# Mutations of a minibinder against a Halorhabdus TrkA-N domain protein

The target is a TrkA-N domain protein from Halorhabdus, and the sequence shown may cover only one domain.

Target sequence: MSDDMTSRVDVVVIGRTSDVRAVAEELAASQTVVFVTDRHDQARAAERAGVSTHRTTFETGLGREGVAAEAALVATEEDAVNLLLTQHLRVRGDVDTVITRINDETRRVAFDDVATETLTPAETDVRTVRDTLEAS

Starting binder, 89 residues: NEEEEEEEDFGFKNKKFRDIYEKVKDIAKSIKELVEEEEEEEEEEKKKKLFKEILKLRRKAMKKFPEDKISEKAQAEFNKIITKALELI

The target's site centers on a helix bearing Asp79, Ala80, Leu83, Leu84, Gln87, His88, Val91 and Arg92. It is flanked by a region running from Thr106 to Val114 and by a loop around Thr60. The binder meets it with helices 2 and 3 and their connecting loop.

All structures and binding outcomes here are computed predictions, not measurements. Each round mutates the best binder so far, called the reference, and is compared with it.

## Round 1: Leu55 to Gln, Phe65 to Tyr

Against the target, Leu55 to Gln with Phe65 to Tyr makes for a worse predicted binder. In helix 2, Leu55 rests against target Leu83 and accepts a backbone hydrogen bond from Gln87. Glutamine gives up both to bond with the target's Ala110 backbone, while Tyr65 loses the loop's backbone bond to target Arg92. A polar group may suit the Leu83 surface poorly, though either mutation could be responsible.

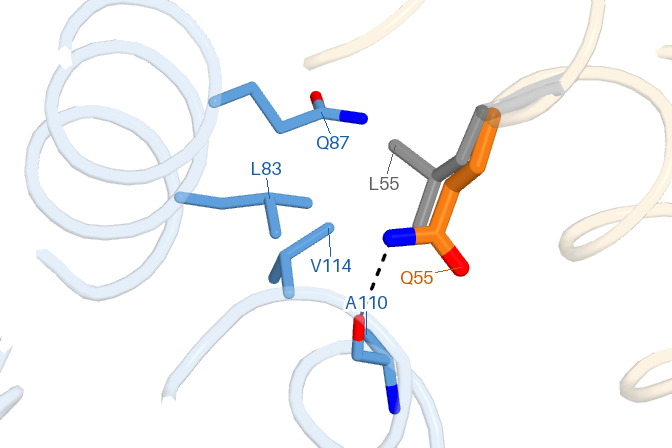
Leu55 to Gln near target Leu83, Gln87 and Ala110, with the old side chain gray, the new one orange and target residues blue. Only one of the repeated predictions is pictured each time, with dashes for its possible hydrogen bonds; the text goes by what most predictions agree on, which may be fewer bonds.

## Round 2: Met62 to Ala, Ala76 to Ile

If Met62 becomes Ala and Ala76 becomes Ile, the binder is expected to bind far worse. Met62, in helix 2, spans target Gln87, His88, Val91 and Arg92, whereas alanine keeps no lasting contact. Ile76, in helix 3, only grazes target Thr60 and His88. The binder shifts and Lys52 loses its salt bridge to target Asp113, plausibly because the long side chain at 62 helped hold the pose.

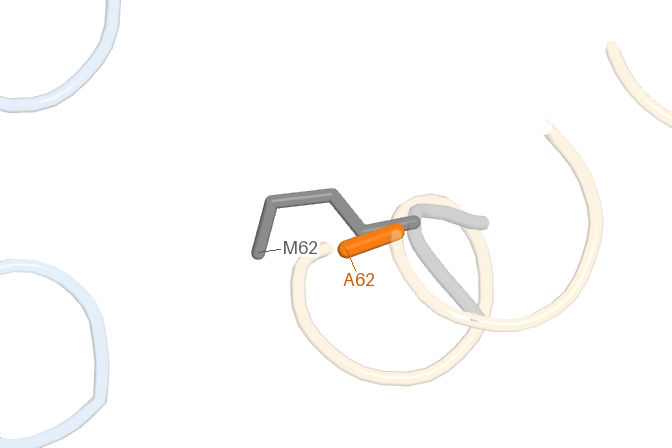
Met62 to Ala, with the old binder superposed on the new pose and no target residue close enough to draw.

## Round 3: Lys52 to Arg, Glu67 to Arg, Asn79 to Gln

Carrying Lys52 to Arg, Glu67 to Arg and Asn79 to Gln, the binder is predicted to bind much like the reference, which stays. The pose differs, however. Position 52 leaves target Val109 and Asp113, Arg67 bonds to the target's Gly93 backbone instead of Gly63, and Gln79 trades target Leu84 for hydrogen bonds with Gln87 and Arg92. These new contacts may offset the losses.

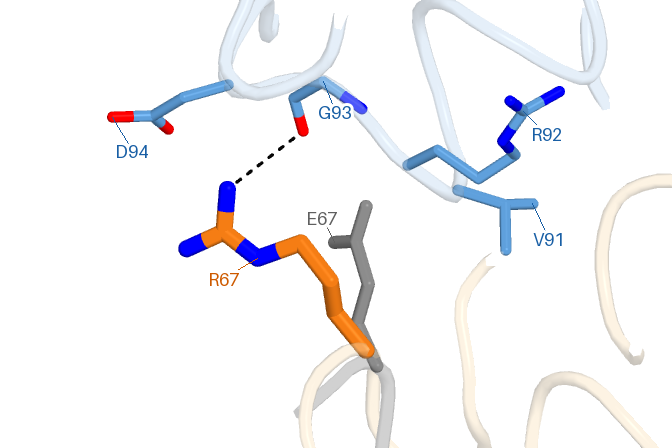
Glu67 to Arg near target Val91, Arg92 and Gly93, with the old binder superposed on the new pose.

## Round 4: Lys48 to Trp, Leu55 to Tyr, Arg59 to Asn

Predicted binding after Lys48 to Trp, Leu55 to Tyr and Arg59 to Asn, all in helix 2, is far weaker. Trp48 adds target Arg107 and Ala110 to its Val109 contact. However, Tyr55 leaves target Leu83 for Gln87 and Val114, the shorter Asn59 scarcely reaches Val91, and binder Leu86 also loses Leu83. As in round 1, uncovering Leu83 may be costly.

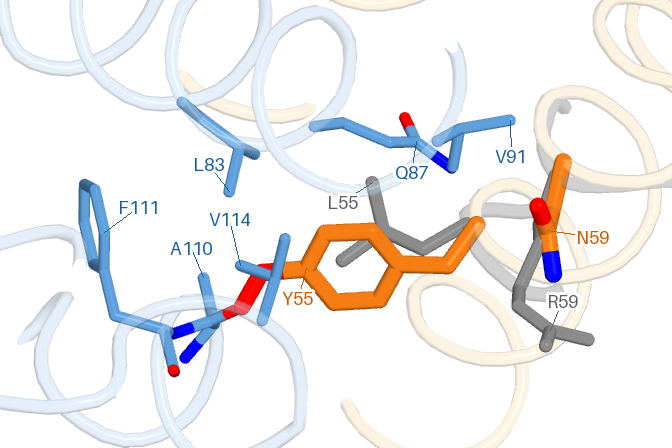
Leu55 to Tyr and Arg59 to Asn near target Leu83, Gln87, Val91 and Val114.

## Round 5: Arg59 to Ser, Glu72 to Lys, Leu86 to Lys

Arg59 to Ser, Glu72 to Lys and Leu86 to Lys together make for a far worse predicted binder. The variant cannot be placed reliably, so its contacts are unknown. In the reference, Arg59 touches target Val91, Glu72 touches Thr60, and Leu86, in helix 3, nestles among Asp79, Ala80, Leu83 and Arg107. Burying a charge in that partly nonpolar pocket is one plausible cause.

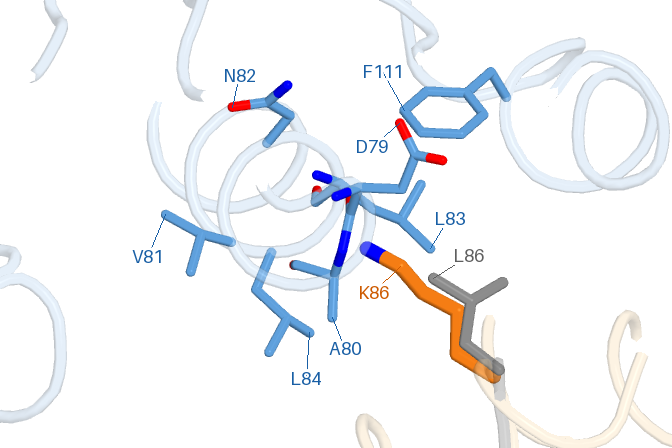
Leu86 to Lys near target Asp79, Ala80 and Leu83, with the variant superposed on the earlier pose.

## Round 6: Phe65 to Ile, Glu72 to Lys

With Phe65 to Ile and Glu72 to Lys, the binder is expected to bind better, and it becomes the reference. Ile65 keeps the loop's backbone bond to target Arg92, and Lys72, in helix 3, still touches Thr60, so the contacts do not explain the gain. Lys72 is evidently tolerable here, which points toward the other mutations in round 5.

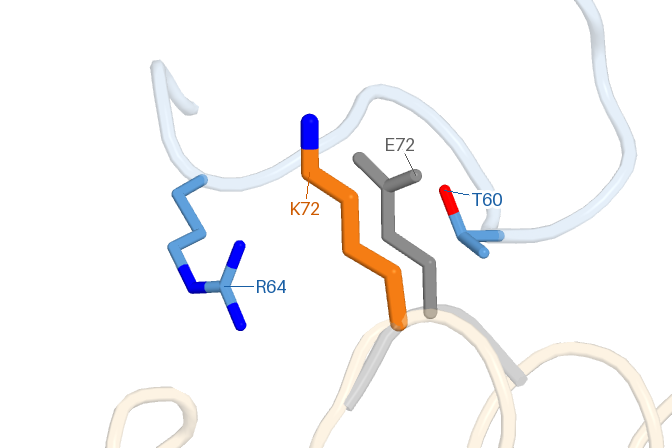
Glu72 to Lys near target Thr60 and Arg64.

## Round 7: Lys52 to Arg, Met62 to Leu

Carrying Lys52 to Arg and Met62 to Leu, the binder is modelled as binding about like the reference, and neither mutation is kept. Arg52 preserves the positive charge and the salt bridge to target Asp113 but leaves Val109. Leu62 holds target Gln87, Val91 and Arg92 without His88. Both substitutions are conservative, although binder Ile82 and Leu86 also lose target Leu84 and Leu83, respectively.

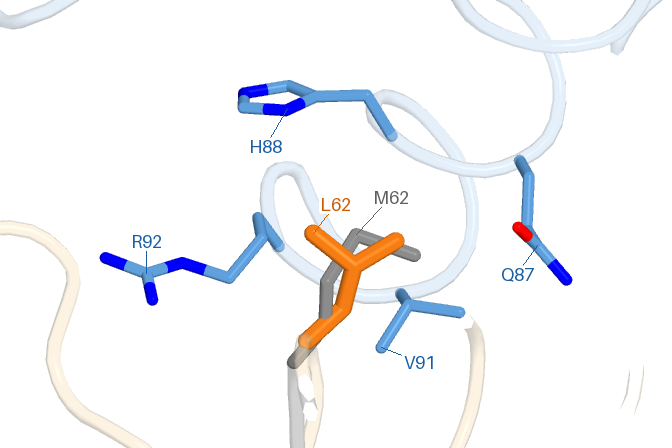
Met62 to Leu near target Gln87, His88, Val91 and Arg92.

## Round 8: Phe51 to Asp, Glu67 to Ala, Gln75 to His

Computed binding after Phe51 to Asp, Glu67 to Ala and Gln75 to His is far weaker. The binder docks differently. Phe51, in helix 2, lies against target Leu83 and Ala110, whereas Asp51 bonds to His88 and pairs with Arg92. Ala67 moves from target Arg92 to Thr106 and Arg107, and His75 from Thr60 to Val109 and Ala110. Replacing an aromatic ring with a charge probably undermines the original nonpolar fit.

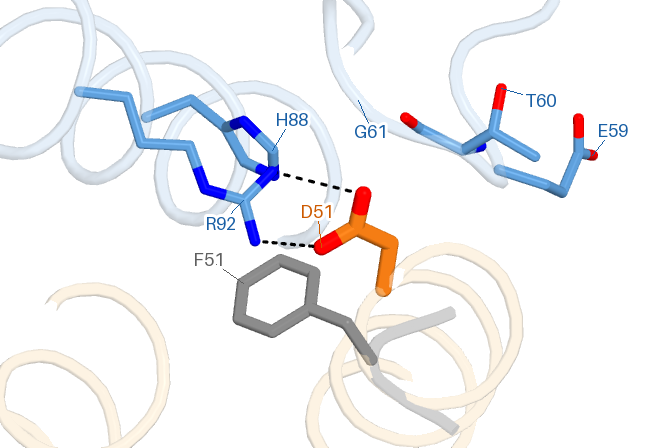
Phe51 to Asp near target Thr60, His88 and Arg92, with the old binder superposed on the new pose.

## Round 9: Lys47 to Met, Leu86 to Phe

Against the target, Lys47 to Met with Leu86 to Phe makes for a better predicted binder, the new reference. Position 47 makes no persistent contact either way. Phe86 keeps the leucine's contacts and extends to target Ala110 and Phe111. Binder Lys48 gains a bond to the target's Thr106 backbone, and the Glu87 backbone gains one to Arg107. The larger ring probably fills the pocket better, though it is not tested alone.

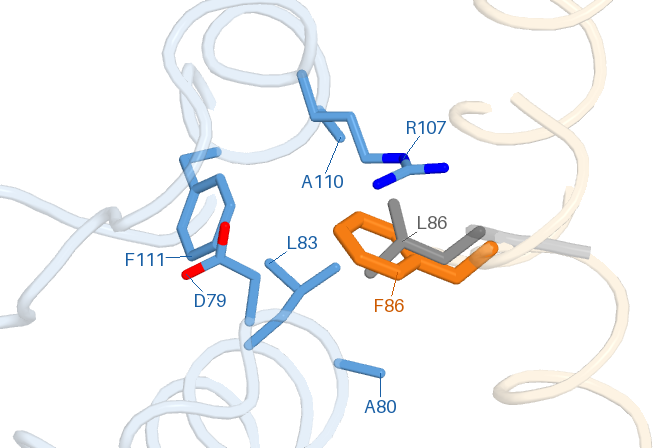
Leu86 to Phe among target Asp79, Ala80, Leu83, Arg107, Ala110 and Phe111.

## Round 10: Glu67 to Met, Ile82 to Leu

If Glu67 becomes Met and Ile82 becomes Leu, the binder is expected to bind worse. Position 67 still touches target Arg92, and position 82, in helix 3, still touches Leu84. The contacts leave the decline unexplained, although the change in branching at 82 could alter the fit.

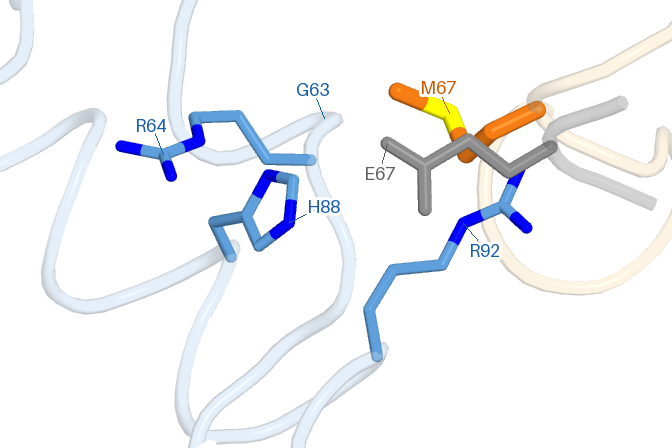
Glu67 to Met near target Arg64, His88 and Arg92.

## Round 11: Ser30 to Gln, Glu43 to Asn, Met62 to Leu

Carrying Ser30 to Gln, Glu43 to Asn and Met62 to Leu, the binder is predicted to bind better than the reference and replaces it. Positions 30, in helix 1, and 43, in helix 2, lack lasting target contacts. Leu62 keeps target Gln87, Val91 and Arg92 but drops His88 and the backbone bond to Arg92. These contacts do not explain the gain, and round 7 also included Leu62 without improving.

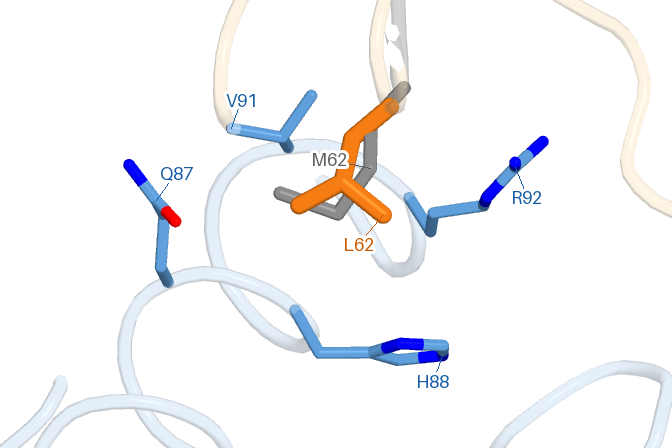
Met62 to Leu beside target Gln87, His88, Val91 and Arg92.

## Round 12: Leu62 to Trp, Ala76 to Tyr

Predicted binding after Leu62 to Trp and Ala76 to Tyr is about the same, so the reference stays. Trp62 leaves target Gln87, keeps Val91 and Arg92, and adds hydrogen bonds to His88 and, through its backbone, Arg92. Tyr76 reaches target Glu59, which alanine only grazes. Both positions appear to accommodate bulk without clear benefit.

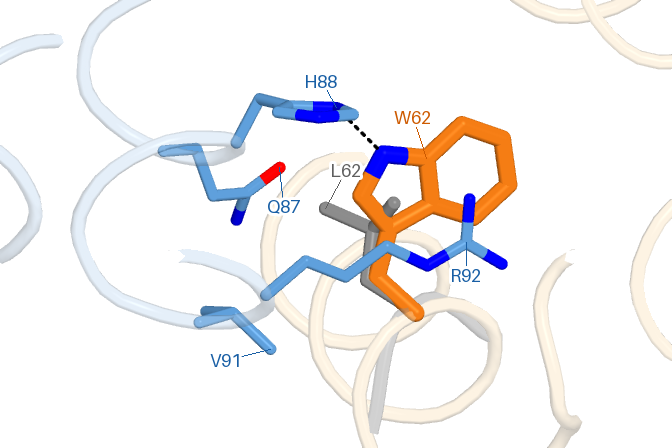
Leu62 to Trp near target Gln87, His88, Val91 and Arg92.

## Round 13: Pro66 to Asp, Glu67 to Tyr

Pro66 to Asp with Glu67 to Tyr leaves predicted binding essentially unchanged, and neither is kept. Asp66, like proline, only brushes target Arg92, while Tyr67 keeps Arg92 and exchanges Arg64 for His88. Binder Asp68 gains a salt bridge to Arg92, and the backbone bond to that arginine passes from Ile65 to Leu62. The loop seems able to engage it in several comparable ways.

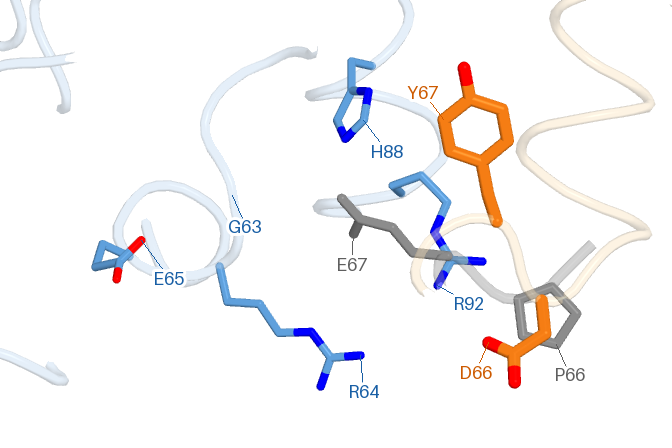
Pro66 to Asp and Glu67 to Tyr near target Arg64, His88 and Arg92.

## Round 14: Lys48 to Ser, Arg58 to Tyr

With Lys48 to Ser and Arg58 to Tyr, the binder is expected to bind worse. Ser48 loses the bond to the target's Thr106 backbone and hardly reaches Val109. Arg58, in helix 2, hydrogen bonds to target Gln87 and the Leu84 backbone, whereas tyrosine touches both but bonds to His88 instead. Phe86 also loses its backbone bond to target Arg107. The long, basic side chains probably reach these polar partners better.

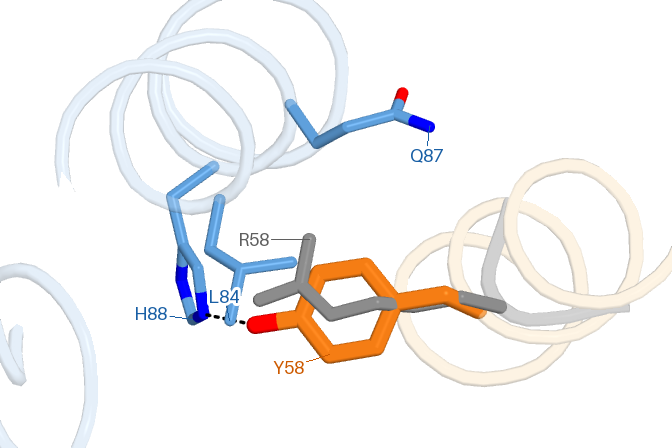
Arg58 to Tyr near target Leu84, Gln87 and His88.

## Round 15: Arg58 to Thr, Phe86 to Tyr

Carrying Arg58 to Thr and Phe86 to Tyr, the binder is modelled as binding far worse than the reference. The short Thr58 scarcely meets target Leu84 or Gln87, although binder Arg59 picks up a bond to Gln87. Tyr86 keeps the ring's contacts and adds a hydrogen bond to target Asp79. Losing Arg58 is the more visible defect, but burying a hydroxyl may also cost.

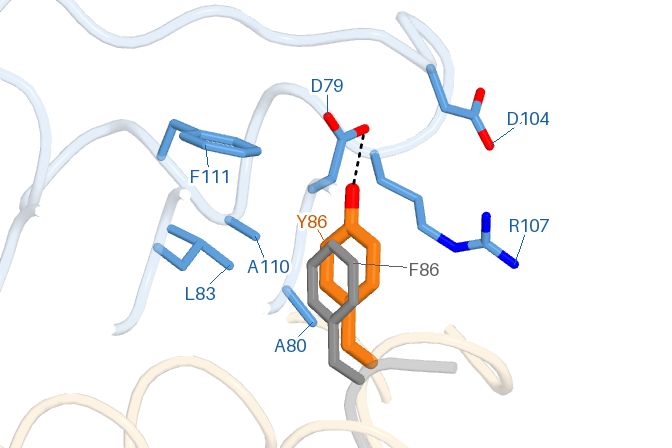
Phe86 to Tyr near target Asp79, Leu83, Arg107 and Phe111.

## Round 16: Leu62 to Gln, Ala76 to His

Computed binding after Leu62 to Gln and Ala76 to His is about the same, and the reference stays. Gln62 keeps target Val91 and Arg92 but leaves Gln87, while His76 touches Glu59. Since methionine, leucine, tryptophan and glutamine all serve at 62, reach may matter more there than polarity.

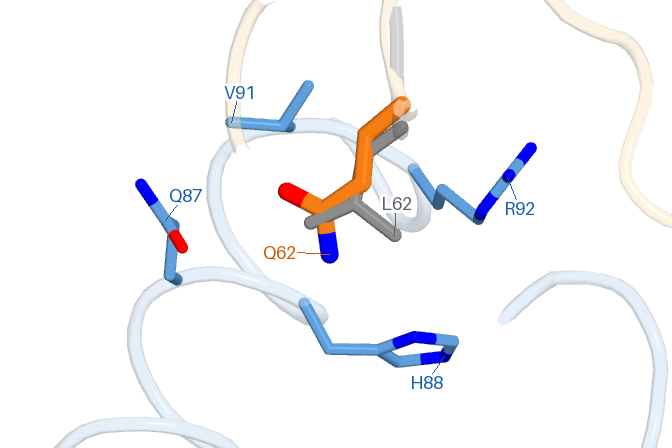
Leu62 to Gln near target Gln87, His88, Val91 and Arg92.

## The final design

The best design comes from round 11. It carries Ser30 to Gln, Glu43 to Asn, Lys47 to Met, Met62 to Leu, Phe65 to Ile, Glu72 to Lys and Leu86 to Phe. It is predicted to bind far better than the starting binder, with a confidently modelled interface.

Final sequence: NEEEEEEEDFGFKNKKFRDIYEKVKDIAKQIKELVEEEEEEENEEKMKKLFKEILKLRRKALKKIPEDKISKKAQAEFNKIITKAFELI

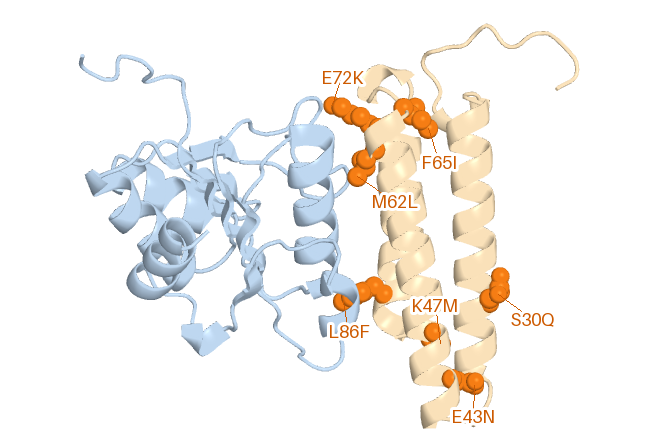
The final complex, with the target pale blue, the binder pale orange and side chains that differ from the start as orange spheres.

## What the target wants

Every round combines mutations, so preferences at single positions are inferences. The predictions favor nonpolar side chains around target Leu83: binder Phe51, Leu55 and Phe86, the last reaching Ala110 and Phe111. Binder Ile82 and Thr83 extend this surface over target Leu84 and Ala80.

They also favor long, basic side chains along helix 2. Arg58 bonds to target Gln87 and the Leu84 backbone, Lys48 bonds to the Thr106 backbone, Lys52 pairs with Asp113, and Arg59 lies against Val91. Position 62 appears to need enough length to reach target Val91 and Arg92, while 66 and 76 tolerate varied chemistry.

The predictions argue against charge at 51 or 86, glutamine or tyrosine at 55, replacing Arg58, and short side chains at 48, 59 or 62. Several variants that gain hydrogen bonds are still predicted to bind worse, so new bonds seem a poor trade for the nonpolar core or the Arg58 contacts.